# Minibinder variants against a Cellvibrionales zinc-ribbon protein

The target was a zinc-ribbon domain-containing protein from Cellvibrionales, possibly a single domain of it.

Target sequence: MIVPADKSKWSESSRNSYLYDSHIDHYADIPYNCYKCGDLSVFTALEQKEAFEVRKCYVWQRRTLCSSCYKELKKLKAAIKDYEKMWASEDESSKSSAPFVGEWLSALKQVHSFGKHPNGAMITHLEKHLGKNA

Starting 73-residue binder: QLPSFLSDDKEYFERQAAYFIEEGKKRGNEALLKEAQNIAKRVKKHFANPDEDDELDYNFAEIFAALLPLLQQ

Structure prediction before any mutation:
Amino acid sequence: MIVPADKSKWSESSRNSYLYDSHIDHYADIPYNCYKCGDLSVFTALEQKEAFEVRKCYVWQRRTLCSSCYKELKKLKAAIKDYEKMWASEDESSKSSAPFVGEWLSALKQVHSFGKHPNGAMITHLEKHLGKNA
Amino acid sequence: QLPSFLSDDKEYFERQAAYFIEEGKKRGNEALLKEAQNIAKRVKKHFANPDEDDELDYNFAEIFAALLPLLQQ
Repeated sequence: MIVPADKSKWSESSRNSYLYDSHIDHYADIPYNCYKCGDLSVFTALEQKEAFEVRKCYVWQRRTLCSSCYKELKKLKAAIKDYEKMWASEDESSKSSAPFVGEWLSALKQVHSFGKHPNGAMITHLEKHLGKNA
Repeated sequence: QLPSFLSDDKEYFERQAAYFIEEGKKRGNEALLKEAQNIAKRVKKHFANPDEDDELDYNFAEIFAALLPLLQQ
């Protein structure tokens, strides 16, 4: 299905893209494989219209995960935020015995399997912490 | 090689963006120059915010591949 594009509703960055000056004035479904599970998925024309015209996302952005894997990633990132809060509430003497640091490190590393950029600085920090207190 | 394009090759993508910036300048192609400058900012921001919960993502290799034909005009 062809869905008309109203490029005047794109973000400023998207209106500065080469796609803004192109002759193409519609969205079409973009098939892709989920990076995590490999399932065939579709970034639909209507999803593109909502993303670029309403949410003002940059016109080069794409879906890379199916809905199920995206929900898993959201849960994973929520758990990471909870570990950060637990860490911030620990006094220094308790941090050496904090039982959740191994789970936190494992969660940080799993982000890579979703094709997302991992927090390498935090991973390095926690690995050094575990090495000092092992 | 695909995980390399998606995860940890900040310097490679910064160099790719700089290449298209220079080509836009050499050719007097203002649209290409502005696009390459926007992409360069996005590369820097993307790798600076690893905890950002973005439903939509970037494939910078595909973006630069899509821009390459513009250099052949």

The site included an aromatic patch (target Tyr18, Tyr58 and Trp60) and a basic region (target Arg55, Arg62, Arg63 and Lys116). Binder helices 2 and 3 met the former, and their connecting loop reached the latter.

All structures and outcomes here are unverified predictions from computation, not measurements. Each variant was made from the incumbent, the best design so far, and compared with it. Residues are the binder's unless assigned to the target.

## Asp51 to Glu

In the Asp51 to Glu variant, predicted binding was weaker than in the incumbent. This loop residue had only grazed target Lys77 and Lys81. The longer glutamate approached target Glu84, suggesting charge repulsion.

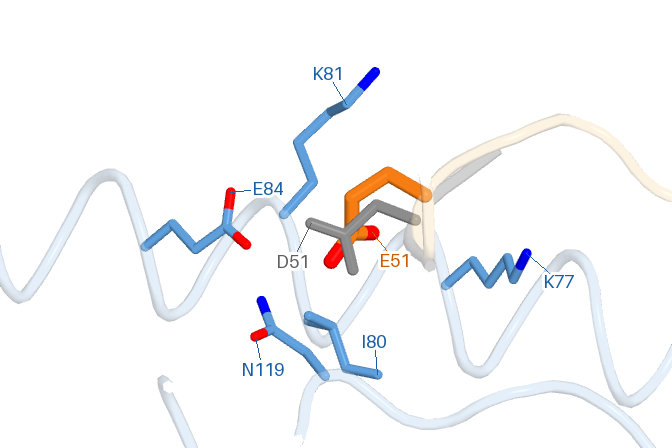
Asp51 to Glu near target Lys77, Lys81 and Glu84, with the old side chain gray, the new one orange and target residues blue. Dashes in these pictures mark polar contacts in a single prediction; the discussion ignores those that don't recur across predictions.

## Asp57 to Gly

The Asp57 to Gly variant was predicted to associate about as readily as the incumbent, which stayed. This loop position lost its salt bridge to target Lys116 but kept its backbone hydrogen bond to target Arg62. A new backbone bond from Phe47 to target His117 may have compensated.

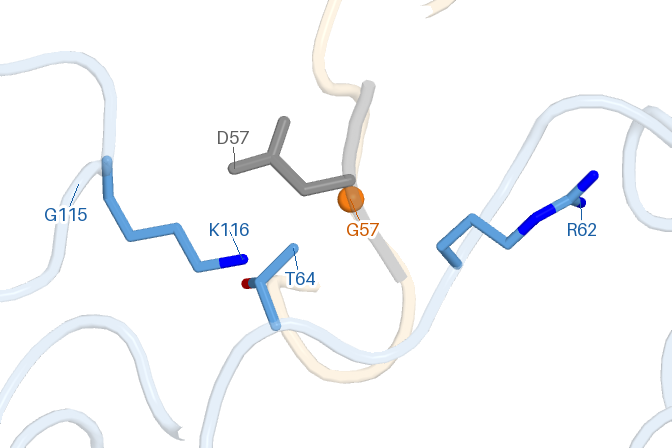
Asp57 to Gly beside target Arg62 and Lys116.

## Asp53 to Tyr and Tyr58 to Phe

With Asp53 to Tyr and Tyr58 to Phe, modelled binding was stronger, and this variant became the incumbent. Loop position 53, previously marginal, gained a backbone hydrogen bond to target Lys116. Phe58 retained contact with target Tyr58 and Gln61 and added target Trp60, a suitable partner for a nonpolar ring. Asp51 also formed a salt bridge with target Lys77. Neither mutation could be credited alone.

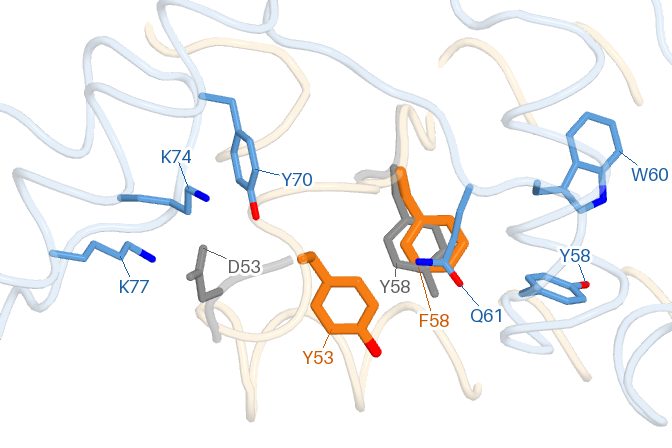
Asp53 to Tyr and Tyr58 to Phe with target Tyr58, Trp60, Gln61 and Tyr70.

## Asp57 to Gly in the Tyr53/Phe58 background

In this Asp57 to Gly variant, predicted binding was weaker. The bridge to target Lys116 disappeared again, now along with Asp51's bridge and Arg42's hydrogen bond to target Ser13. The cost of glycine apparently depended on the surrounding sequence.

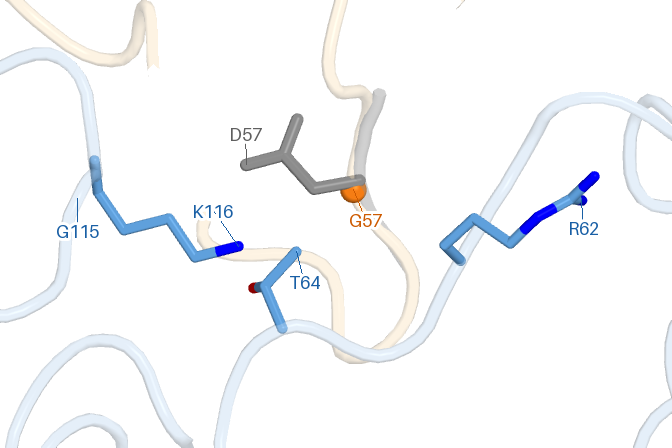
Asp57 to Gly with target Arg62, Thr64 and Lys116.

## Lys34 to Gln and Asp57 to Ile

The Lys34 to Gln, Asp57 to Ile variant was predicted to associate far less readily. Position 34, in helix 2, brushed target Asn16 either way. Ile57 exchanged the salt bridge for contact with target Thr64, and Phe58 left target Trp60. A branched hydrophobe may fit this basic region poorly, though it was not tested alone.

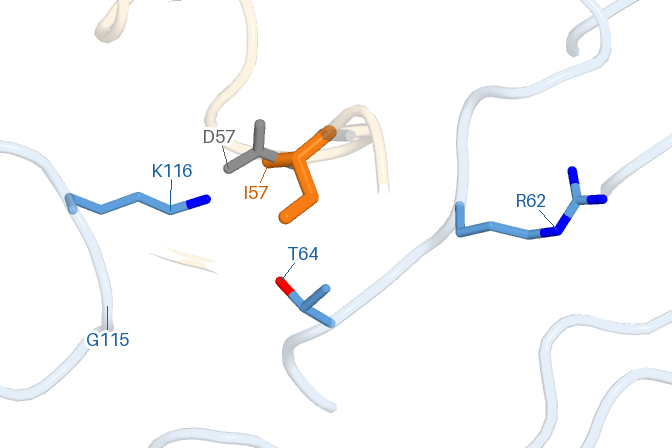
Asp57 to Ile beside target Arg62, Thr64 and Lys116.

## Ile39 to Lys and Arg42 to Val

For Ile39 to Lys with Arg42 to Val, both in helix 2, modelled binding was weaker. Lys39 gained a hydrogen bond to target Tyr58 while Glu35 lost its own, suggesting competition. Val42 still touched that ring but dropped arginine's bond to target Ser13. The binder also shifted, and the mutations' effects could not be separated.

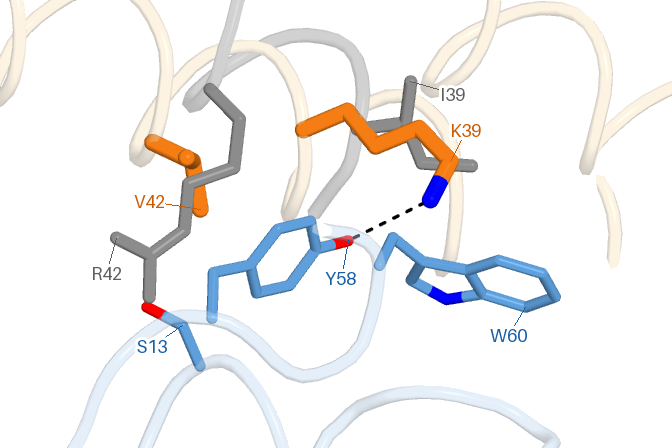
Ile39 to Lys and Arg42 to Val near target Ser13, Tyr58 and Trp60.

## Glu55 to Ile and Leu70 to Glu

In the Glu55 to Ile, Leu70 to Glu variant, predicted binding was much weaker. Loop residue 55 kept touching target Tyr70 but lost its salt bridge to target Arg55. In helix 3, Glu70 gave up leucine's contact with target Tyr18, and the pose moved. Either loss could have contributed.

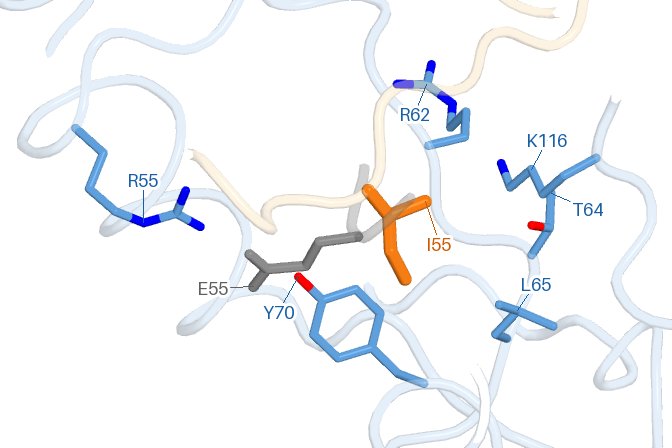
Glu55 to Ile among target Arg55, Arg62 and Tyr70.

## Arg42 to Leu and Leu67 to Gln

The Arg42 to Leu, Leu67 to Gln variant was predicted to associate about as readily as the incumbent, which was retained. Leu42 stayed against target Tyr58 without bonding to target Ser13. In helix 3, Gln67 lay against target Tyr18 as leucine had. Preserving both ring contacts may explain the tolerance.

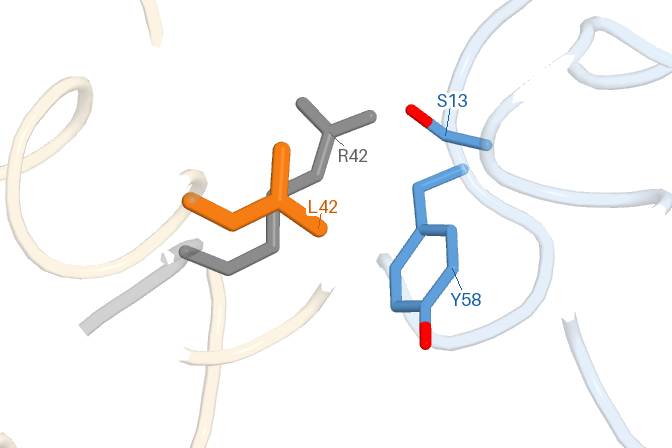
Arg42 to Leu beside target Ser13 and Tyr58.

## Glu55 to Gln

With Glu55 to Gln, modelled binding was far weaker. Glutamine preserved the contact with target Tyr70 but not the bridge to target Arg55, and the binder moved. Because the two side chains have nearly the same shape, this pointed to a need for negative charge.

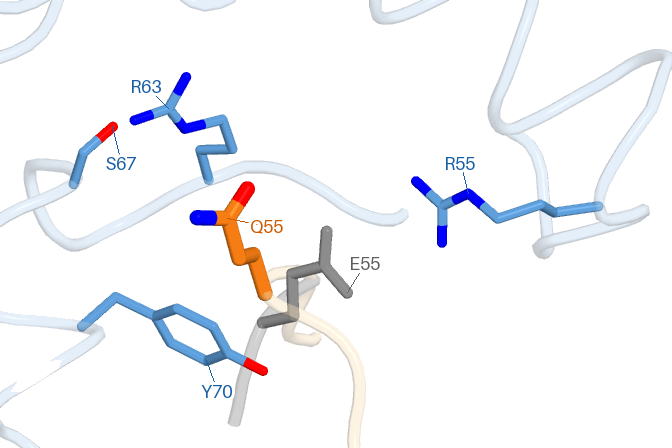
Glu55 to Gln near target Arg55, Arg63 and Tyr70.

## Leu67 to Glu

In the Leu67 to Glu variant, predicted binding was much weaker. The binder repositioned, and residue 67 met target Trp60 instead of target Tyr18. Since neutral glutamine had been tolerated alongside Leu42, the likely problem was the cost of shielding a charge from water in this aromatic patch.

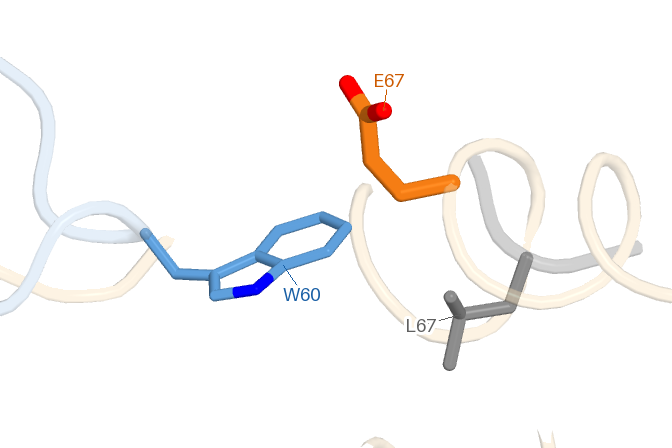
Leu67 to Glu near target Trp60, with the old binder overlaid on the new pose.

## Ser7 to Met

The Ser7 to Met variant was predicted to associate less readily. Serine, in the N-terminal loop, had skimmed target Lys116 and His117, whereas methionine rested on target His112 and Pro118. Glu35, Arg42 and Asp51 lost polar interactions, which perhaps outweighed the added packing.

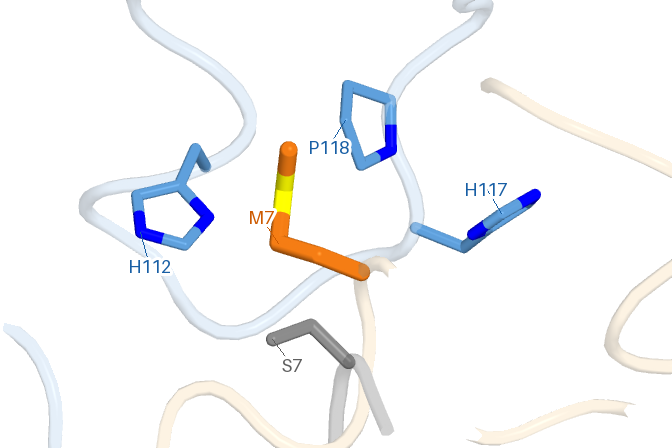
Ser7 to Met near target His112, His117 and Pro118, with the old binder overlaid on the new pose.

## Glu35 to Lys and Leu67 to Gln

For Glu35 to Lys with Leu67 to Gln, modelled binding was weaker. In helix 2, Glu35 had hydrogen-bonded to target Tyr58, Trp60 and the Tyr18 backbone. Lysine, which cannot accept such bonds, formed a salt bridge with target Asp21 instead, while Gln67 scarcely reached target Tyr18. The lost network was the likelier cause, although not isolated.

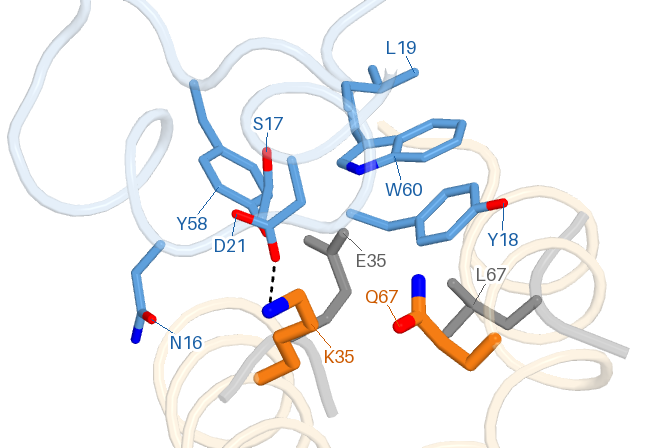
Glu35 to Lys and Leu67 to Gln around target Tyr18, Asp21, Tyr58 and Trp60.

## Leu56 to Ala

In the Leu56 to Ala variant, predicted binding was far weaker, and the binder could not be placed reliably. Leucine had nestled against target Phe43, Cys57 and Arg63, with a backbone hydrogen bond to target Gln61. Alanine was presumably too small to anchor the loop there.

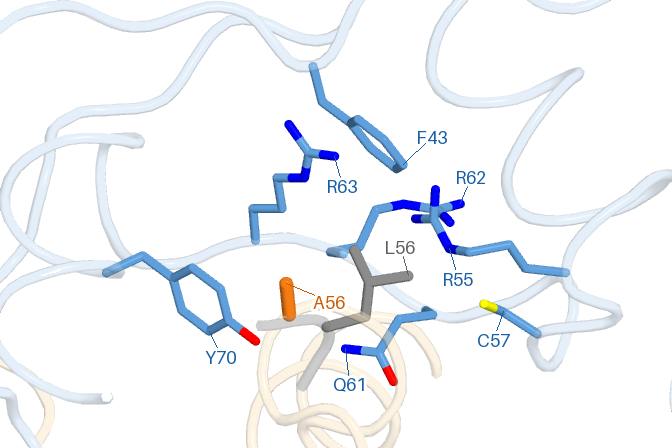
Leu56 to Ala among target Phe43, Cys57, Gln61 and Arg63.

## Arg42 to Glu

The Arg42 to Glu variant was predicted to associate more readily and became the incumbent. Glu42 kept the contact with target Tyr58 but not the bond to target Ser13. Glu35 gained a hydrogen bond to target Ser17, and Asn38 settled against target Ser13. The Val42 and Leu42 variants had shared those gains, so contacts alone did not explain the improvement. Negative charge may suit the generally basic site.

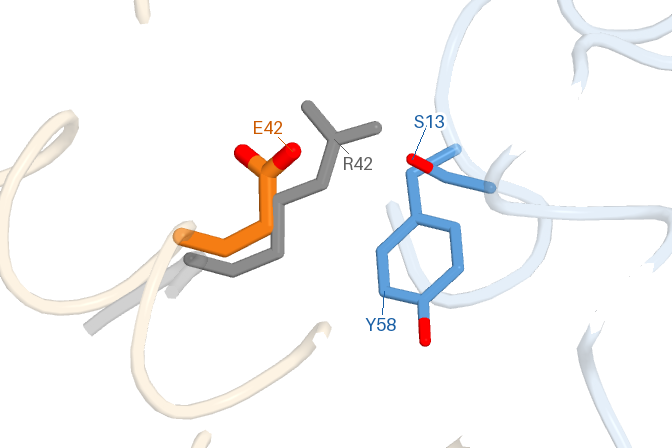
Arg42 to Glu beside target Ser13 and Tyr58.

## Phe5 to Asp and His46 to Gln

With Phe5 to Asp and His46 to Gln, modelled binding was much weaker. Neither position, in the N-terminal loop and helix 2 respectively, contacted the target consistently before or after. Yet the pose changed, separating Phe58 from target Trp60. An indirect effect on the binder's fold was possible.

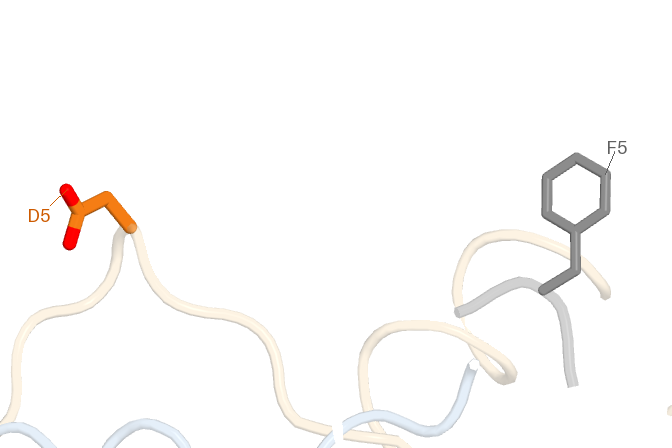
Phe5 to Asp, with the old binder overlaid on the new pose and no target residue close enough to draw.

## Ser4 to Gln

In the Ser4 to Gln variant, predicted binding was about as strong as in the incumbent, which remained. This N-terminal loop position lost only a glancing contact with target Tyr35, apparently of little value.

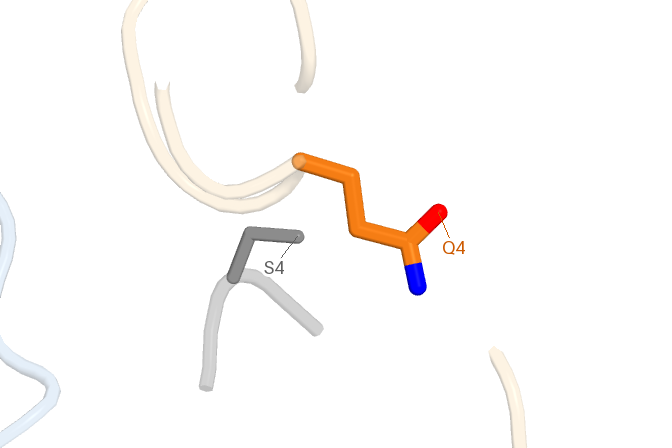
Ser4 to Gln, with the old binder overlaid on the new pose and no target residue within drawing range.

## Leu56 to Ala and Asp57 to Gln

The Leu56 to Ala, Asp57 to Gln variant was predicted to associate far less readily. Ala56 lost leucine's close packing, Gln57 lost both the backbone bond to target Arg62 and the bridge to target Lys116, and the binder shifted. This agreed with the effect of Ala56 alone and left glutamine's contribution uncertain.

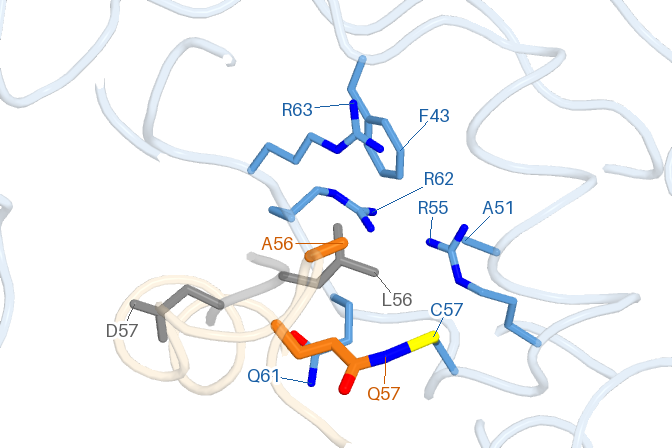
Leu56 to Ala and Asp57 to Gln near target Phe43, Cys57, Gln61 and Arg62.

## Final design and interface preferences

The best design carried Arg42 to Glu, Asp53 to Tyr and Tyr58 to Phe. Its predicted binding was far stronger than the starting design's, and its interface was modelled with confidence.

Final sequence: QLPSFLSDDKEYFERQAAYFIEEGKKRGNEALLKEAQNIAKEVKKHFANPDEYDELDFNFAEIFAALLPLLQQ

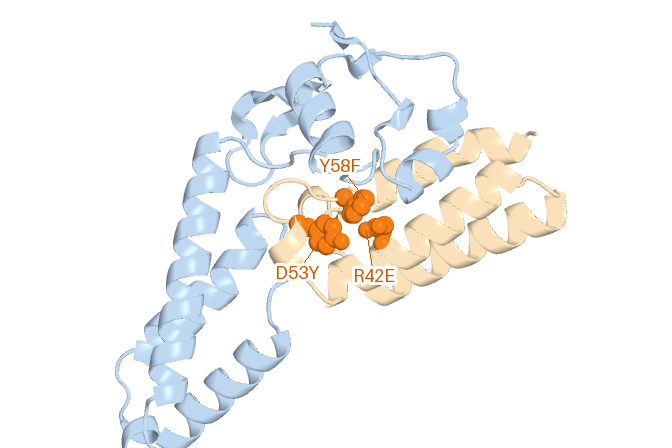
The final complex, with the target pale blue, the binder pale orange and side chains that differ from the start as orange spheres.

In the loop, the predictions favored a bulky hydrophobe, Leu56, against target Phe43 and Cys57, and a negative charge, Glu55, opposite target Arg55. Asp57 was preferred beside target Lys116, though its importance varied with background. Tyr53 and Phe58 were favored as a pair.

At the aromatic patch, they favored a hydrogen-bond acceptor at 35, glutamate at 42, and uncharged side chains at 67 and probably 70 against target Tyr18.

The clearest changes to avoid were shrinking Leu56, neutralizing Glu55 and making position 67 acidic. Lengthening Asp51 toward target Glu84 and adding bulk at Ser7 were also disfavored, as was changing Phe5 and His46 together, although both lay outside the interface.